Side-chain replacements in a minibinder against isopentenyl-diphosphate Delta-isomerase

This site on isopentenyl-diphosphate Delta-isomerase from Vibrionaceae mixes tryptophan, leucine and methionine side chains with carboxylates and exposed loop backbone. A binder must cover the nonpolar groups while finding partners for the polar ones it takes out of water. All structures and binding changes described here are computational predictions, not observations.

Target sequence: MTEEYVILVDSQGEFQGLQEKMAAHKEGALHLAFSVLLCRNTPSGREYLLQQRAMHKYHSGGLWTNTCCSHPRQHESIEQAGIRRLAEEMGITDVNALTDIGHFCYHATLDNQLFEHELDHVLVADASEICVVPNPEEVMDYRWWKEEDIKQALVSQPELFTAWFSQVFAFAIK

Starting binder, with 65 residues and three helices: QRFFSGAELARRLRRWIRRYARTPRERREARRLLRAYLRARRNGDPDAARLFRRYVRYVHELAKQ

Each variant is built on and compared with the reference, the best design so far. All replacements are in the binder.

Variant 1. Arg2 to Lys with Phe3 to Tyr, both in the N-terminal loop, is expected to hurt binding. In the reference, Arg2 has no lasting contact and Phe3 lies against target Trp145 and Asp149. The variant cannot be placed reliably, so its contacts offer no explanation.

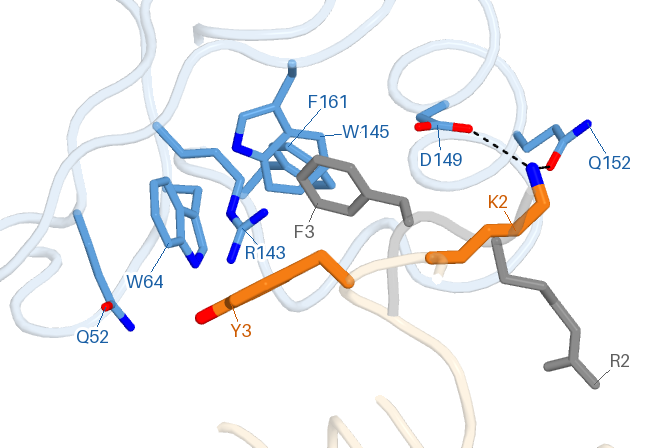
Phe3 to Tyr and Arg2 to Lys near target Trp145 and Asp149, with old side chains gray, new ones orange and target residues blue. Each close-up shows one of several predicted models, with close polar atoms joined by dashes; the description keeps to bonds found in a majority of the models.

Variant 2. Phe3 to Tyr with Tyr37 to Phe is expected to hurt greatly. Tyr37, in helix 2, hydrogen-bonds to target Glu159 through a hydroxyl that Phe lacks. That loss may matter, but no dependable bound structure emerges, and neither replacement is isolated.

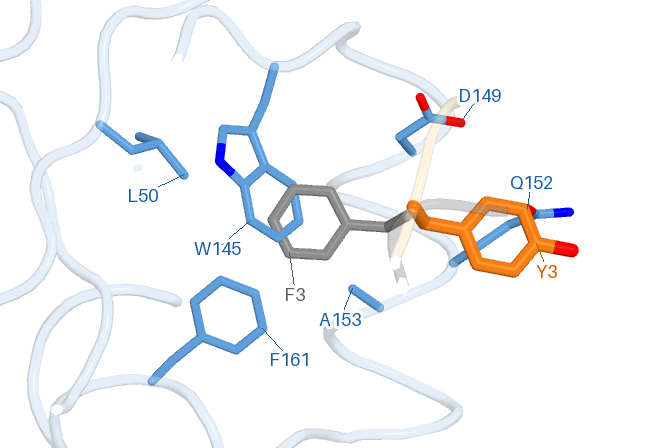
Phe3 to Tyr beside target Trp145, Asp149 and Ala153.

Variant 3. Changing Phe4 to Leu and His60 to Tyr is expected to hurt. Loop residue Phe4 rests against target Trp64, Trp145, Gln157 and Leu160, whereas His60 in helix 3 only grazes target Met55. Leucine may cover the tryptophans less well than a flat ring, although the variant's placement is uncertain.

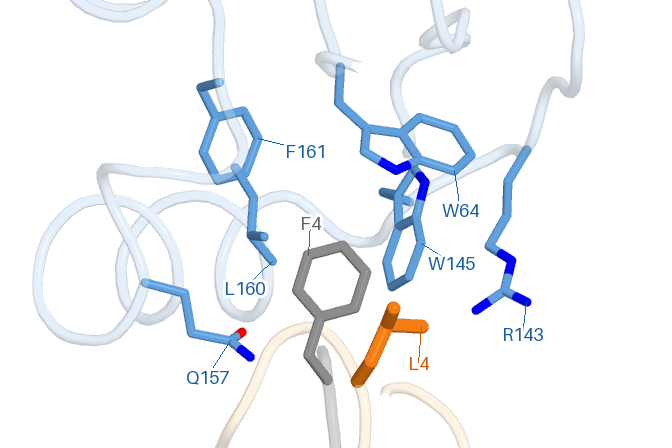
Phe4 to Leu among target Trp64, Trp145 and Leu160.

Variant 4. Phe3 to Pro with Arg41 to Lys is expected to help greatly, and this variant becomes the reference. Position 3 shifts from target Trp145 and Asp149 to Gln152 and Ala153, and Phe4 gains contact with target Arg143. Lys41 in helix 2 keeps arginine's salt bridge to target Glu159 and its hydrogen bond to the Ser156 backbone. Proline may stiffen the loop usefully, but the credit belongs to the pair.

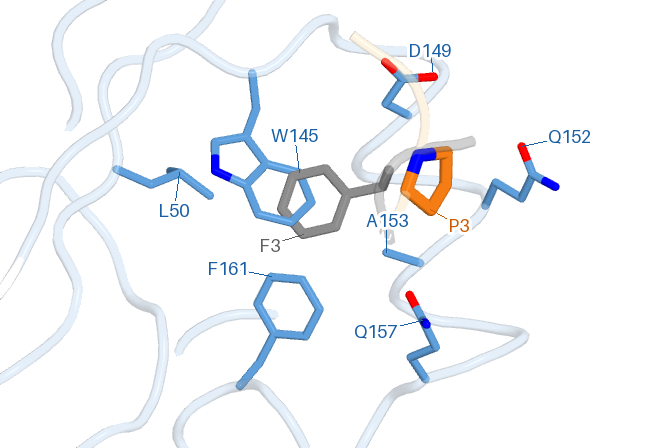
Phe3 to Pro near target Trp145, Asp149, Gln152 and Ala153.

Variant 5. On its own, Arg2 to Gly is expected to help, and it is carried forward. Both residues hydrogen-bond through their backbone to target Asp149, so the contacts do not explain the gain. Glycine may let the loop adopt its bound shape with less strain.

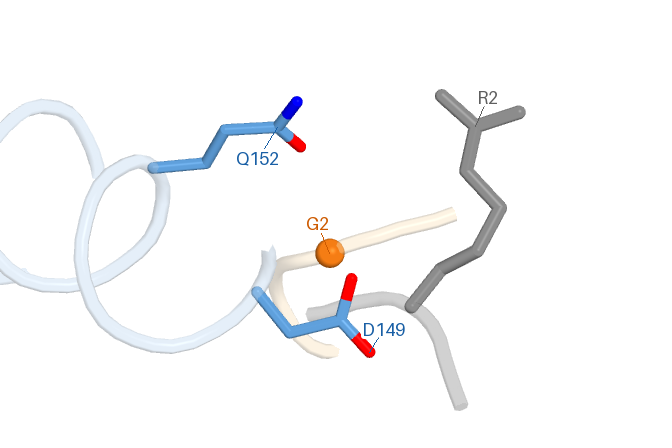
Arg2 to Gly beside target Asp149 and Gln152.

Variant 6. Trp16 to Phe with Phe52 to Trp is expected to hurt severely. In the reference, Trp16 of helix 1 covers target Met55, Gly62 and Met140, and Phe52 of helix 3 meets target Leu63, Glu159 and Leu160. Shrinking one ring could leave a gap and enlarging the other could cause crowding, but no trustworthy model of the complex distinguishes these possibilities.

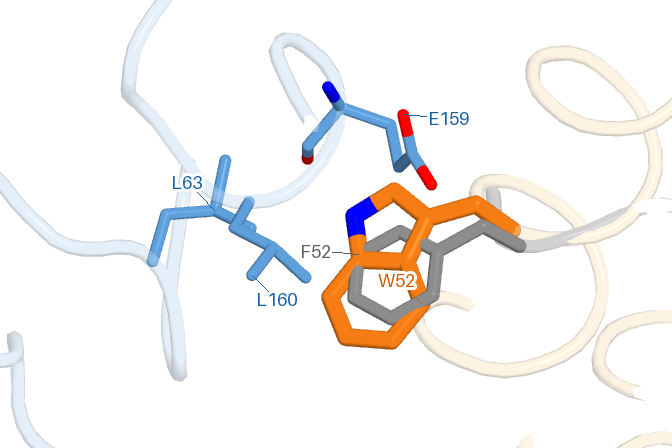
Phe52 to Trp, overlaid on the reference pose, near target Leu63, Glu159 and Leu160.

Variant 7. Arg57 to Leu, in helix 3, is expected to make little difference and is not kept. A salt bridge to target Asp111 gives way to a glancing contact, and binder Arg12 loses a hydrogen bond to target Gln52. Both interactions appear dispensable, perhaps because water readily substitutes for them.

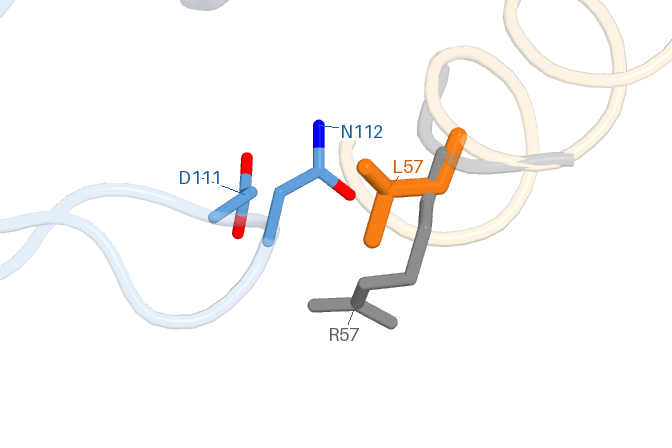
Arg57 to Leu near target Asp111 and Asn112.

Variant 8. Together, Pro3 to Tyr and Lys41 to Arg are expected to hurt greatly. Tyr3 adds contacts with target Trp145 and Gln157, but Arg41 merely leans on Gln157, giving up the bonds to target Ser156 and Glu159. The bond from Arg12 to target Gln52 also disappears. The losses at position 41 are a plausible cause, though arginine makes those same bonds in the starting design.

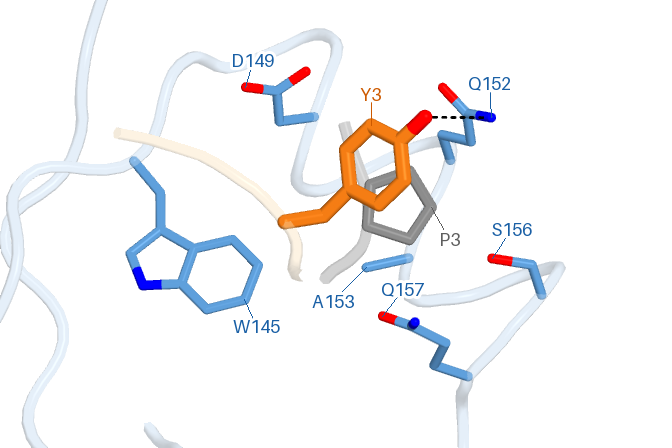
Pro3 to Tyr near target Trp145, Gln152, Ala153 and Gln157.

Variant 9. Arg12 to Leu with Tyr20 to Arg, both in helix 1, is expected to hurt badly. The first removes the side chain that pairs with target Asp141 and Gln52, though it also lies near the like-charged Arg143. The second puts a charge where a ring covered target Met55. Either could be costly, and the new binding geometry is unresolved.

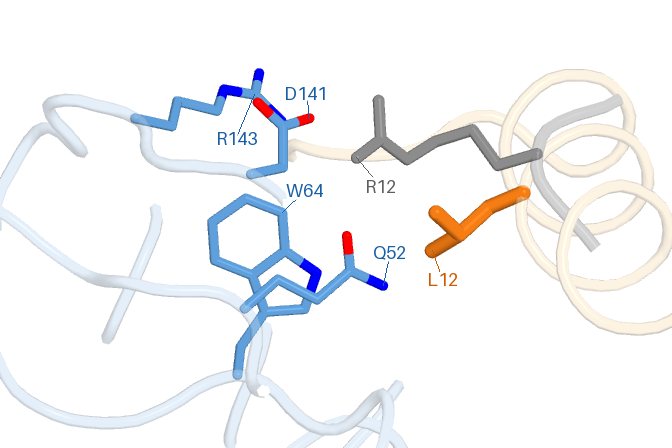
Arg12 to Leu near target Gln52, Asp141 and Arg143.

Variant 10. The single replacement Gly2 to Asn is expected to hurt greatly. The backbone hydrogen bond to target Asp149 is lost, and Asn2 only brushes target Trp145, Asp149, Ser156 and Gln157. This suggests that backbone placement matters more here than an added polar group.

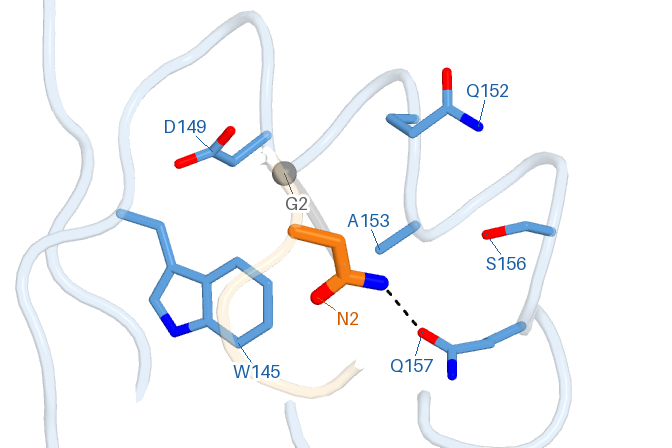
Gly2 to Asn near target Trp145, Asp149, Ser156 and Gln157.

Variant 11. Gly2 to Lys with His60 to Gln is expected to hurt severely. Lys2 loses the backbone bond to target Asp149, despite offering a complementary charge. Gln60 preserves the hydrogen bond that His60 now makes to the backbone of target Met55, but rests on Met55 instead of His56. The change at position 2 echoes variant 10, although either replacement may contribute.

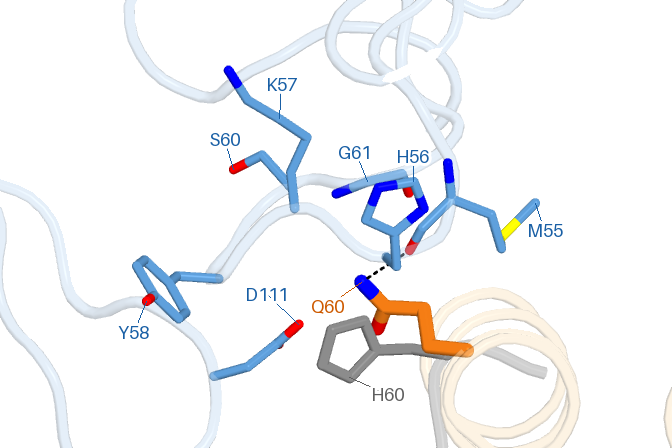
His60 to Gln beside target Met55 and His56.

Variant 12. Combining Gly2 to Asn with Phe4 to Lys is expected to hurt greatly. No reliable bound arrangement is found. Asn2 is already damaging alone, so any further cost of putting a charge against target Trp64, Trp145 and Leu160 is unknown.

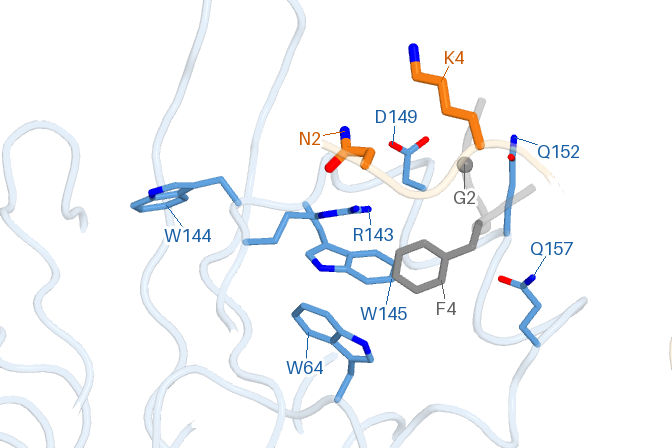
Phe4 to Lys and Gly2 to Asn, overlaid on the reference pose, near target Trp64, Trp145 and Asp149.

Variant 13. Phe4 to Ala with His60 to Asn is expected to hurt badly. Ala4 keeps the backbone bond to target Gln157 but loses the packing against Trp64, Arg143, Trp145 and Leu160. Asn60 bonds to the target backbone at Met55 and Gly61, binder Lys64 takes over contact with target His56, and Arg12 releases target Gln52. The missing phenyl ring is the likelier cause, though it is not tested alone.

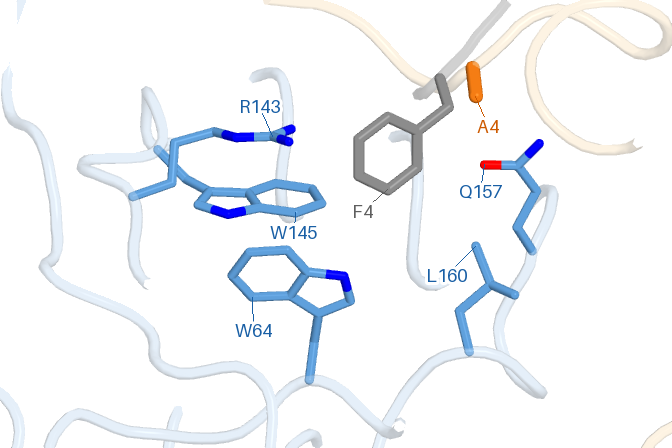
Phe4 to Ala among target Trp64, Arg143, Trp145 and Leu160.

Variant 14. Val56 to Arg with Arg57 to Leu, in helix 3, is expected to help, and both enter the reference. Val56 scarcely reaches target Gly61, whereas Arg56 hydrogen-bonds to its backbone, lies along target Leu63 and forms a salt bridge with Asp111. Leu57 trades a salt bridge for packing against that aspartate, which binder Arg53 now also pairs with. Binder Arg12 and Phe52 lose target Gln52 and Leu63, respectively. Since Leu57 alone is neutral, Arg56 probably drives the gain, possibly aided by its neighbor.

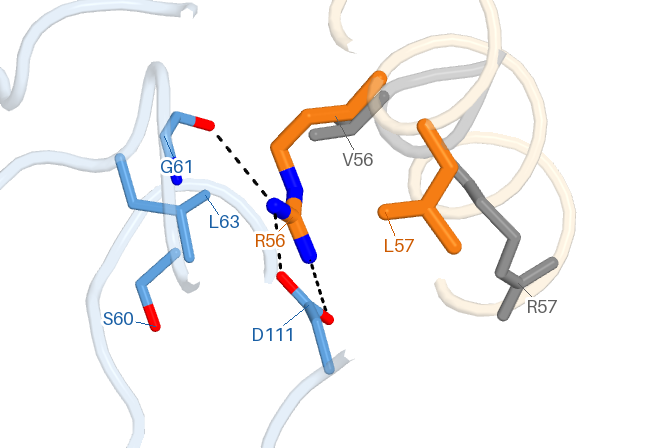
Val56 to Arg and Arg57 to Leu near target Gly61, Leu63 and Asp111.

Variant 15. Tyr20 to Trp with Phe52 to Tyr is expected to leave binding about the same, so the reference stands. Trp20 reaches target Met140 as well as Met55, Tyr52 stays against target Glu159 and Leu160, and Arg56 adds packing with target Gly61. The extra contact brings no evident net benefit.

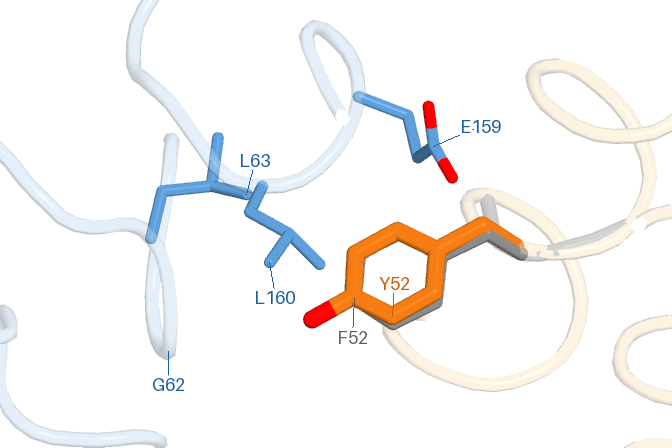
Phe52 to Tyr near target Leu63, Glu159 and Leu160.

Variant 16. Pro3 to Tyr alone is expected to have little effect and is not adopted. Tyr3 retains proline's contacts with target Asp149 and Ala153 and adds Gln152. This tolerance hints that the accompanying replacements matter in variants 1, 2 and 8, although their references differ.

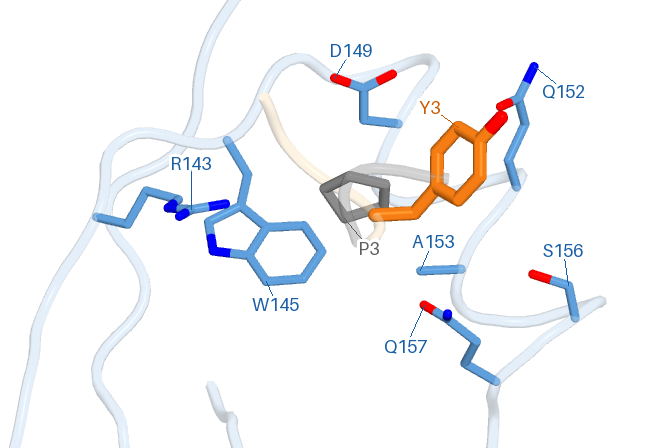
Pro3 to Tyr beside target Asp149, Gln152 and Ala153.

The best design is variant 14, which is predicted to bind far better than the start. It carries Arg2 to Gly, Phe3 to Pro, Arg41 to Lys, Val56 to Arg and Arg57 to Leu.

Final sequence: QGPFSGAELARRLRRWIRRYARTPRERREARRLLRAYLRAKRNGDPDAARLFRRYRLYVHELAKQ

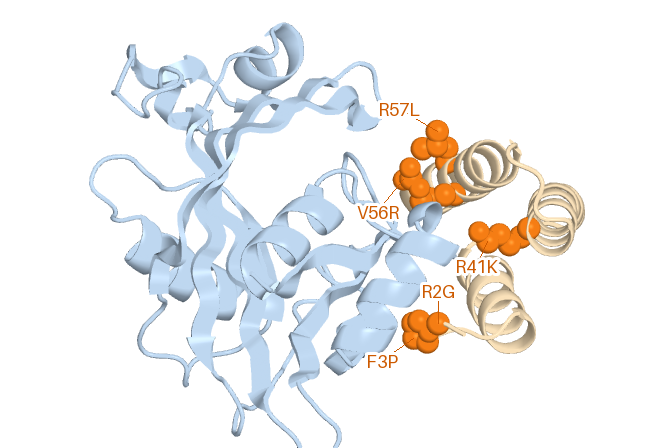
The final complex, with the target pale blue, the binder pale orange and side chains that differ from the start as orange spheres.

The predictions favor aromatic side chains over the target's nonpolar patches: binder Phe4 on target Trp64, Trp145 and Leu160, binder Trp16 and Tyr20 on target Met55, and binder Phe52 on target Leu160. They also favor partners for the target's carboxylates, with binder Arg12 facing Asp141, binder Tyr37 and Lys41 facing Glu159, and binder Arg53 and Arg56 facing Asp111. Binder Lys41, Arg56 and His60 hydrogen-bond to target backbone as well. Most of these preferences rest on modelled contacts and paired replacements.

Single replacements favor Gly over Arg or Asn at binder position 2, while position 3 accepts Pro or Tyr and position 57 Arg or Leu. The predictions argue against Asn2 and, less directly, against removing the ring at position 4, putting charges on the nonpolar patches, or giving up the bonds to target Asp141 and Glu159.